The starting design was a 75-residue minibinder against an AsnC family transcriptional regulator from Pseudomonas.

Target sequence: MRKLERRGVIRGYGAIIDQHKVAPGVSLLVLAALSNQSGRAAQKAFEATLHNCPEVHECQLISGHFDYSLRLHCRDMEHYRLLSERWMNDDTLHIDKLVAHPVLAEVKTMAR

Starting design: GKPKTFEIIFHGITKKQQKKFKKIAEELFKSLQEAAKEKGNFKVYYTEEPPDENGDVDFILDVIYDPDKKPKKLN

Predicted starting complex, target first:
């Protein structure tokens, strides 16, 4: 018997890989899907909360199965776990799904 | 309602990196197991997929929230 009916659905999004990482802490690429709701009020609440979160370095509204792509920097994975637990338990954010891809290495970084 | 989910994916971990990232994933799984016992509103699963054709491995943590439960404590 199959263990989980959704076990393969989330695997389409690969990690960003960097061979050498010298900065302390962990960077993550995180994809967020918000629940279906009326209007833009939920998007504004999510964006406002994440805008004020110092761990969040980038937040983009994207197309596809997820609504937002985030770039995070945390002290360690436990820090991210506590942060994400807080987000998942905050019903004003309307998050249905978070998928985190820890950054293994920075292969190329863009300068302005 | 439908359960909320939270997933952490260490995708395509090469043989050279497997010891390091397996340890990180296992420590995180232990931390999530302890949190699940304390909060009571989610379950956590850990999966290590078999190596692919290049010898690369995925380590995956899945957290599934029960929509009918609230956490016992928030930090």
């Amino acid at each position: 018997m199959r263990k989980l009916e959704r076990r393969g659905v989330i695997r389409g999004y690969g990690a960003i890989i960097d061979q050498h990482k010298v900065a302390p802490g962990v960077s993550l690429l995180v994809l967020a899907a918000l629940s279906n709701q009326s209007g833009r009020a939920a998007q504004k609440a999510f964006e406002a909360t994440l805008h004020n979160c110092p761990e969040v370095h980038e937040c983009q509204l994207i197309s596809g199965h997820f609504d937002y792509s985030l770039r995070l920097h945390c002290r360690d994975m436990e820090h991210y776990r506590l942060l994400s637990e807080r987000w998942m338990n905050d019903d004003t954010l309307h998050i249905d799904k978070l998928v985190a891809h820890p950054v293994l290495a920075e292969v190329k970084t863009m300068a302005r | 309602g439908k359960p909320k989910t939270f997933e952490i994916i260490f995708h395509g971990i090469t043989k050279k990196q497997q010891k390091k990232f397996k340890k990180i994933a296992e420590e995180l799984f232990k931390s999530l197991q302890e949190a699940a016992k304390e909060k009571g509103n989610f379950k956590v699963y850990y999966t290590e997929e078999p190596p692919d054709e290049n010898g690369d491995v995925d380590f995956i943590l899945d957290v599934i929230y029960d929509p009918d439960k609230k956490p016992k404590k928030l930090n």

Every structure and binding outcome here was predicted by computer, not measured.

The binder's first strand paired with a target strand, making backbone hydrogen bonds to the target's Asp96, Leu98 and Ala100. From it, Phe6, Ile8 and Phe10 covered a largely hydrophobic target patch that included Met77, Tyr80, Met88 and Pro102. Alongside, the binder's helix lay over the target's Met77, Glu78 and Arg81. Each mutant was made from the best design so far, which we'll call the incumbent.

## Positions 4 and 24

Swapping lysine 4 to tyrosine and isoleucine 24 to tyrosine was predicted to lower affinity sharply. Lys4 had hydrogen-bonded to the backbone of target Met88 and formed a salt bridge with target Asp91, while Ile24, on the helix, had rested against target Met77. The mutant could not be placed reliably. Lost charge or added bulk could have been responsible.

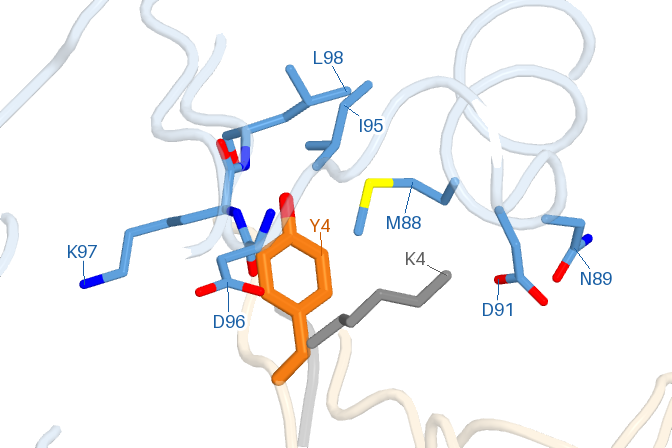
Lysine 4 to tyrosine, overlaid on the earlier pose, with the old side chain gray, the new one orange, and target residues including Met88, Asp91 and Asp96 blue. These views use one predicted model apiece and draw its polar contacts as dashes; only those that persist from model to model count as bonds in the text.

## Position 16

With lysine 16 swapped to glutamate, the modelled complex was tighter than the incumbent's. Neither side chain at this helix position kept contact with the target, and binder Phe6 lost its packing against target Leu98, so the contacts did not explain the gain. Glu16 was carried forward.

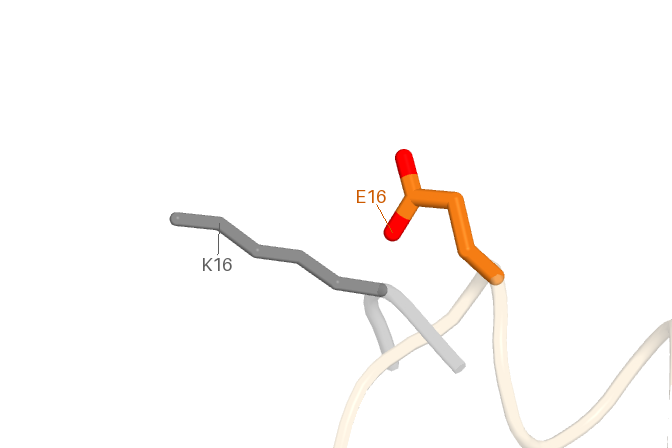
Lysine 16 to glutamate, with no target residue near enough to draw.

## Position 57

Valine 57 to isoleucine seemed not to matter for predicted binding. This third-strand position had no lasting target contact with or without the extra carbon. A salt bridge from binder Lys2 to target Asp96 disappeared at no evident cost, and Val57 stayed.

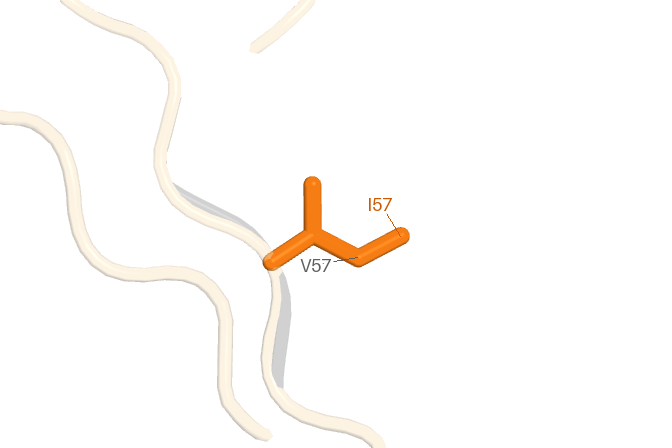
Valine 57 to isoleucine, with the old binder overlaid on the new pose and no target residue nearby.

## Position 35

For alanine 35 to histidine, computed binding strength was lower than the incumbent's. The helix alanine had only grazed target Arg81, whereas histidine packed against target Glu85 and hydrogen-bonded to it. But binder Ser31 lost its hydrogen bond to Arg81, and binder Phe6 left target Met88. The new contact may have cost more than it brought.

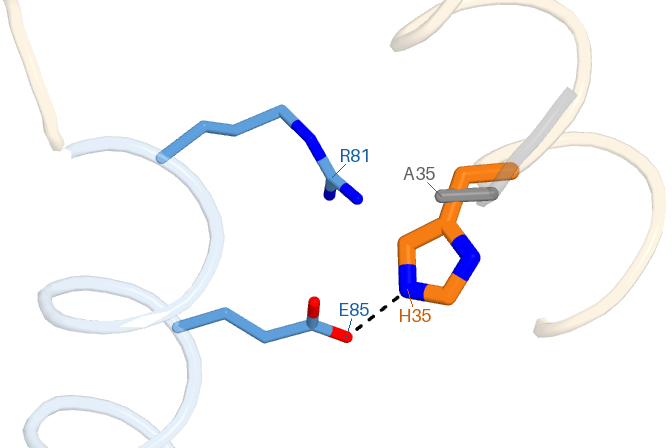
Alanine 35 to histidine, beside target Arg81 and Glu85.

## Positions 7 and 65

Next to the incumbent, the mutant combining glutamate 7 to tyrosine and tyrosine 65 to isoleucine was expected to bind far worse. Glu7 had joined the strand pairing and leaned on target Val99, while Tyr65, on the third strand, had covered target Met88. No dependable pose emerged, and neither swap could be blamed alone.

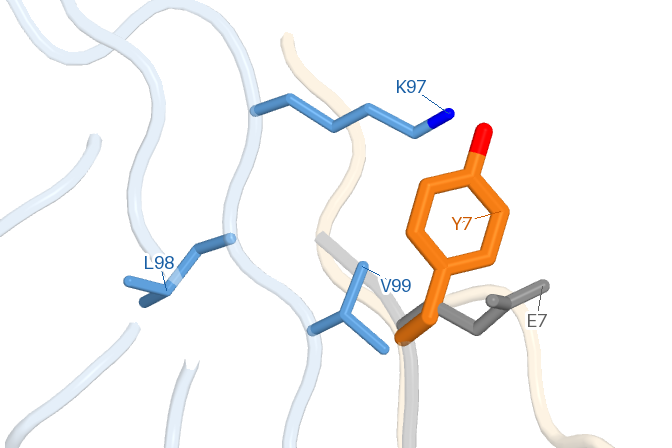
Glutamate 7 to tyrosine, by target Lys97, Leu98 and Val99.

## Positions 28 and 32

Leucine 28 to aspartate, with leucine 32 to valine, greatly weakened predicted affinity. Both helix leucines had lain against target Arg81, and Leu28 also against target Met77. The mutant's placement was uncertain. An aspartate near arginine might sound attractive, but burying a charge beside methionine was probably costly, and valine may have been too short.

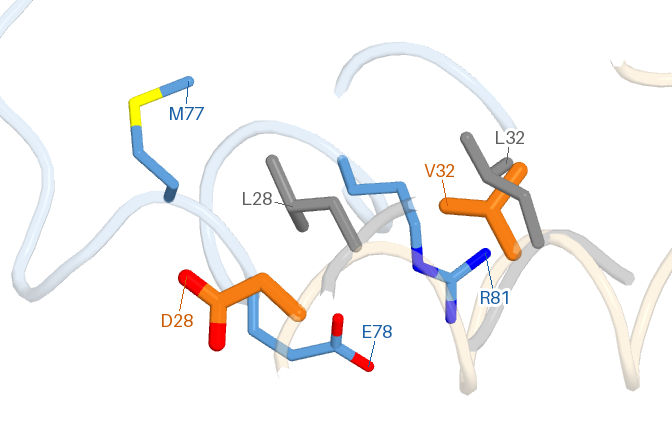
Leucine 28 to aspartate and leucine 32 to valine, overlaid on the earlier pose near target Met77, Glu78 and Arg81.

## Positions 39 and 41

Lysine 39 to arginine, with asparagine 41 to leucine, came out as strongly affinity-lowering in the prediction. In the incumbent, Lys39 on the helix only brushed target Glu85, and Asn41 in a loop hydrogen-bonded to target Asn89. Leucine's side chain cannot make that bond, but without a trustworthy pose this remained just one possible cause.

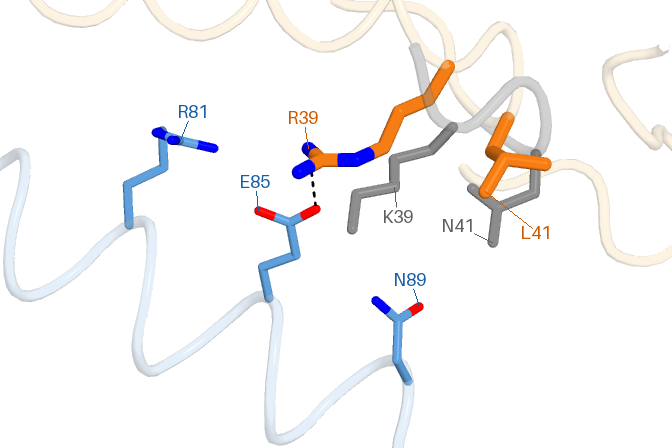
Lysine 39 to arginine and asparagine 41 to leucine, with target Arg81, Glu85 and Asn89.

## Position 8

The complex with isoleucine 8 swapped to phenylalanine was modelled as far less tight than the incumbent's. Ile8 had nestled among the target's Met77, Tyr80, Ala100 and Pro102, and this swap alone left no convincing pose. Both residues are hydrophobic, so the likely problem was fitting a large, rigid ring into that space.

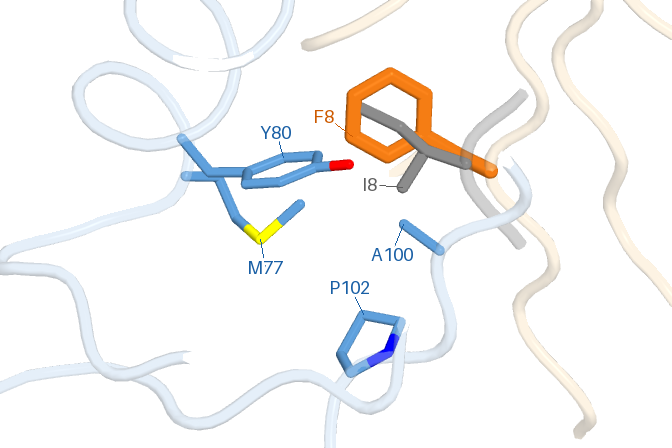
Isoleucine 8 to phenylalanine, among target Met77, Tyr80, Ala100 and Pro102.

## Positions 10 and 32

Phenylalanine 10 to isoleucine, with leucine 32 to glutamine, seemed to hurt predicted binding badly. Phe10 had spanned target Met77 and Pro102, and Leu32 had supported target Arg81. A smaller residue at one site and a polar one at the other plausibly eroded the packing, though the mutant's position was too uncertain to tell.

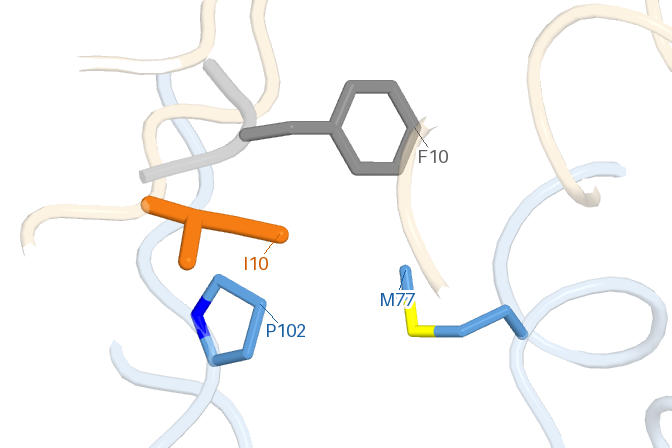
Phenylalanine 10 to isoleucine, near target Met77 and Pro102.

## Position 31

Expected binding strength for serine 31 to glutamate fell far below the incumbent's. From the helix, serine had hydrogen-bonded to target Glu78 and Arg81. Glutamate made a salt bridge with Arg81 but brought its negative charge close to Glu78. That repulsion, along with the greater length, probably outweighed the attraction.

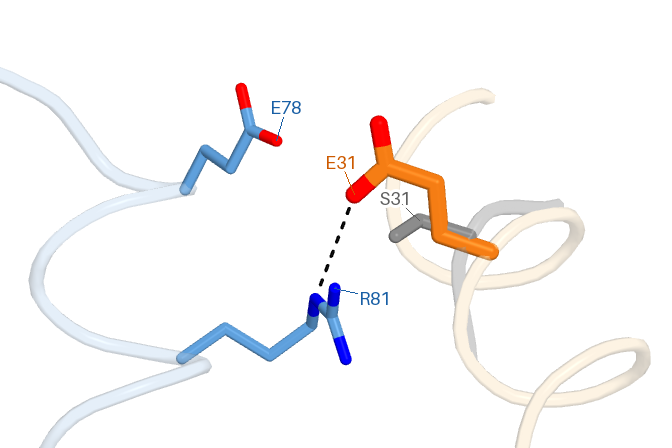
Serine 31 to glutamate, beside target Glu78 and Arg81.

## Positions 32 and 74

Compared with the incumbent, leucine 32 to phenylalanine plus leucine 74 to tyrosine was predicted to bind worse. Position 32 still met target Arg81, and loop position 74 still had no steady partner. Binder Phe6 regained target Leu98, but binder Ile8 and Phe10 left target Met77, and binder Glu7 left target Val99. Perhaps added bulk shifted the fit.

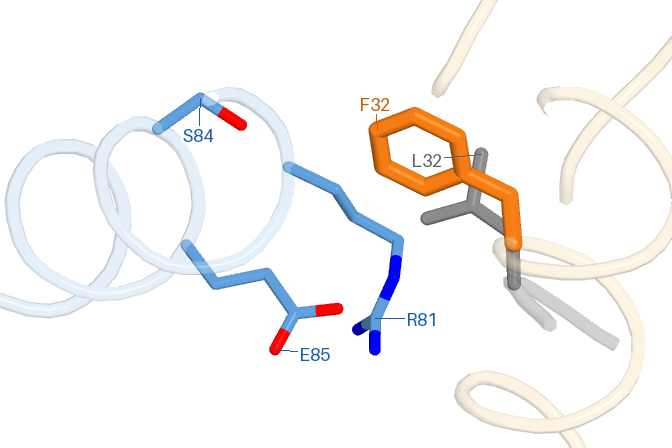
Leucine 32 to phenylalanine, with target Arg81, Ser84 and Glu85.

## Positions 6 and 13

Phenylalanine 6 to histidine, with isoleucine 13 to leucine, improved computed affinity. Phe6 had packed against the target's Tyr80, Ser84 and Met88. Histidine packed against target Tyr80 and Leu98 and added a hydrogen bond to Tyr80, while loop residue 13 stayed on target Leu104. Elsewhere, binder Pro71 reached target Asn89, although binder Ile8 and Phe10 lost target Met77 and binder Glu7 lost target Val99.

The hydrogen bond was a tempting explanation, but neither swap was tested alone. Both entered the incumbent.

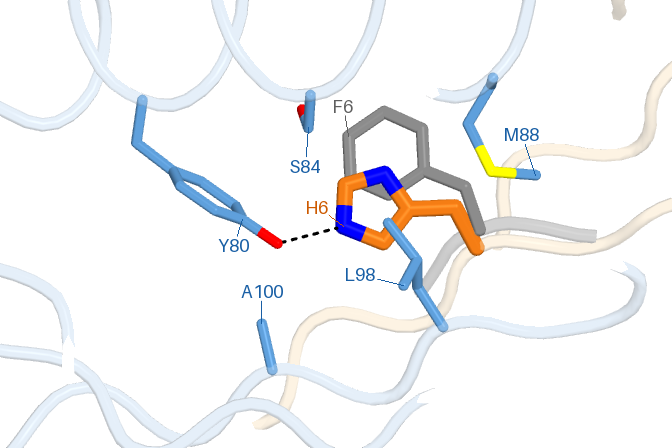
Phenylalanine 6 to histidine, among target Tyr80, Ser84, Met88 and Leu98.

## Position 7

Glutamate 7 to arginine was predicted to enhance affinity. Its backbone hydrogen bonds to target Leu98 and Ala100 persisted, while binder Phe10 recovered target Met77 and binder Ile8 lost target Pro102. Arginine found no new partner, so its own contacts left the gain unexplained. Arg7 joined Glu16, His6 and Leu13 in the incumbent.

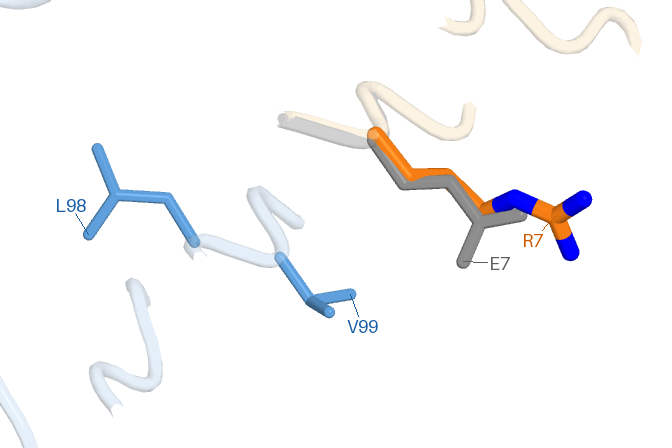
Glutamate 7 to arginine, alongside target Leu98 and Val99.

## Position 6

With histidine 6 swapped to aspartate, the modelled complex was about as tight as the incumbent's. Aspartate stopped packing against target Tyr80 but kept the hydrogen bond, added one to target Ser84, and still touched target Leu98. Binder Ile8 also regained target Met77. These gains may have offset losing the ring. His6 stayed.

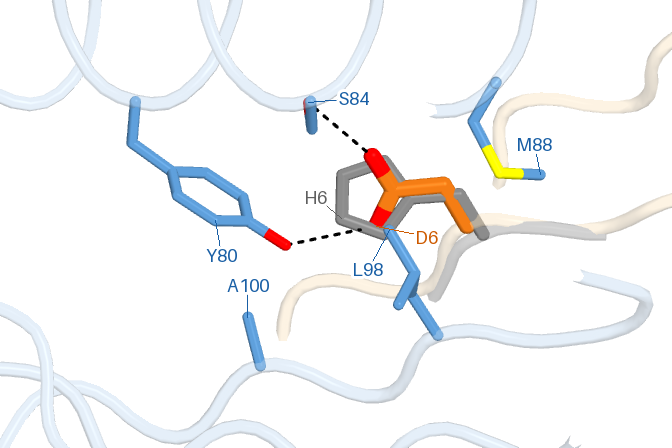
Histidine 6 to aspartate, among target Tyr80, Ser84, Met88 and Leu98.

## Positions 6 and 10

Histidine 6 to lysine, with phenylalanine 10 to valine, appeared very harmful to predicted binding. His6 had engaged target Tyr80 and Leu98, and Phe10 had covered target Met77 and Pro102. No reliable arrangement remained. A long, positive lysine may have fitted poorly, or valine may have left a gap.

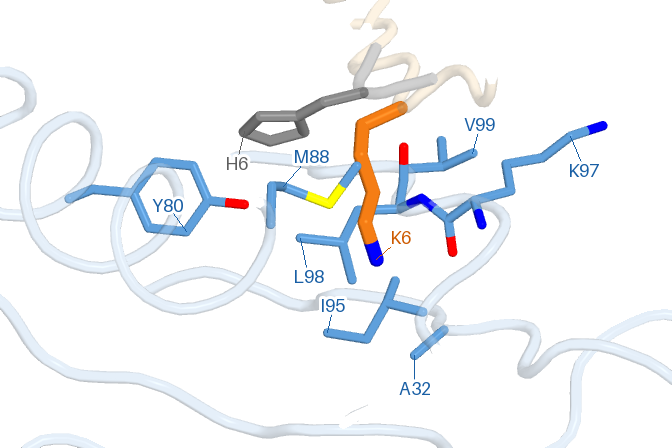
Histidine 6 to lysine, overlaid on the earlier pose near target Tyr80, Met88 and Leu98.

## Positions 21 and 24

For phenylalanine 21 to glycine with isoleucine 24 to leucine, computed binding strength was roughly level with the incumbent's. These helix positions lost their contacts with target Leu104 and Met77, respectively. Binder His11 picked up Leu104, possibly compensating. The old contacts looked dispensable, but neither swap was kept.

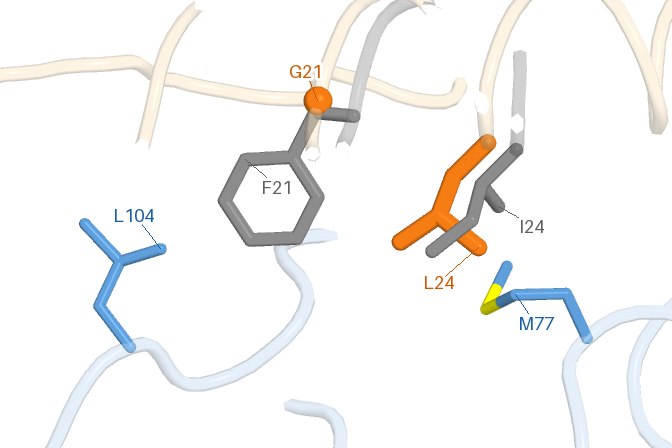
Phenylalanine 21 to glycine and isoleucine 24 to leucine, with target Met77 and Leu104.

## Position 31 again

Next to the incumbent, the serine 31 to tryptophan mutant was expected to bind worse. The ring lay against target Glu78 but gave up serine's hydrogen bonds to it and to target Arg81. Binder Lys2 also lost its salt bridge to target Asp96. Bulk seemed a poor substitute for a small hydroxyl group here.

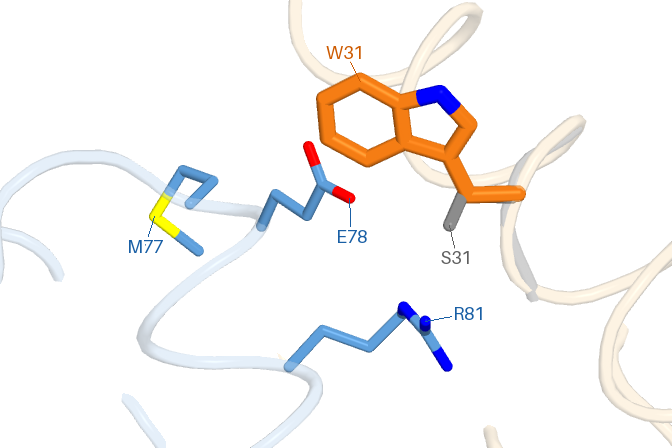
Serine 31 to tryptophan, by target Met77, Glu78 and Arg81.

## Position 42

Phenylalanine 42 to valine weakened predicted affinity. On the second strand, Phe42 had only skimmed target Glu85, and valine made no lasting contact. Yet binder Asn41 and Pro71 both lost target Asn89, and binder Lys2 lost target Asp96. The ring may have braced the binder so that those residues could reach.

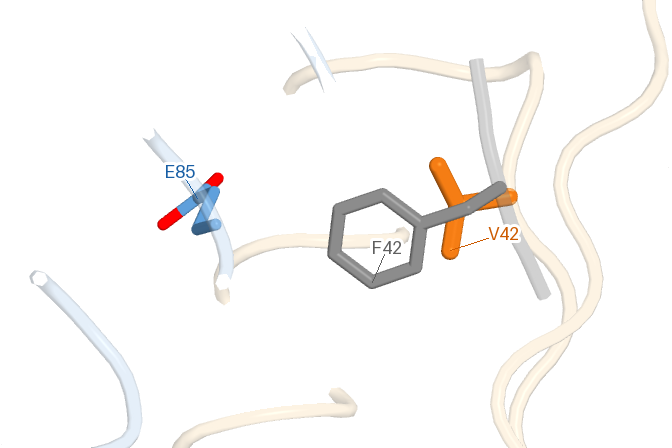
Phenylalanine 42 to valine, near target Glu85.

## The design and its target

The best design combined lysine 16 to glutamate, phenylalanine 6 to histidine, isoleucine 13 to leucine and glutamate 7 to arginine. It was predicted to bind far better than the start, with a confidently modelled interface.

Final design: GKPKTHRIIFHGLTKEQQKKFKKIAEELFKSLQEAAKEKGNFKVYYTEEPPDENGDVDFILDVIYDPDKKPKKLN

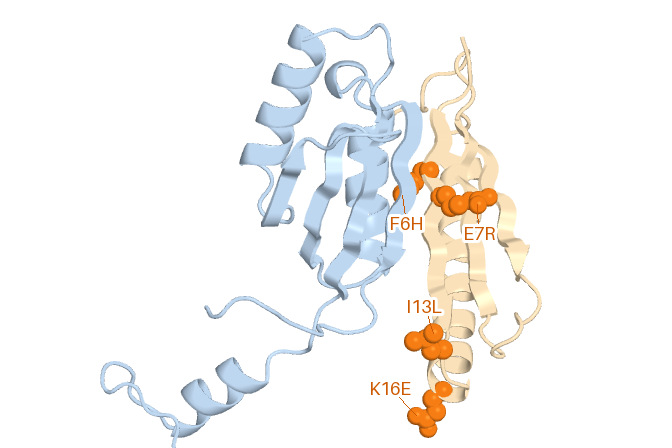
The whole final complex, with the target pale blue, the binder pale orange and the swapped side chains as orange spheres.

So what did this target want? The predictions favored a binder strand whose residues 5, 7 and 9 paired with the target's backbone, with arginine preferred over glutamate at 7. At binder position 6, they accepted histidine or aspartate, each hydrogen-bonding to target Tyr80. They preferred isoleucine to an aromatic ring at 8, and a small, neutral serine at 31 to link target Glu78 and Arg81.

The best design also kept Lys4 and Tyr65 against target Met88, Asn41 by target Asn89, and hydrophobic Phe10, Leu28 and Leu32 over target Met77 and Arg81. These were changed only in double mutants, so their individual importance was less certain.

The predictions argued against extra bulk at binder positions 8, 31 and 35, negative charge beside target Glu78, and trimming binder Phe42, however little it touched the target.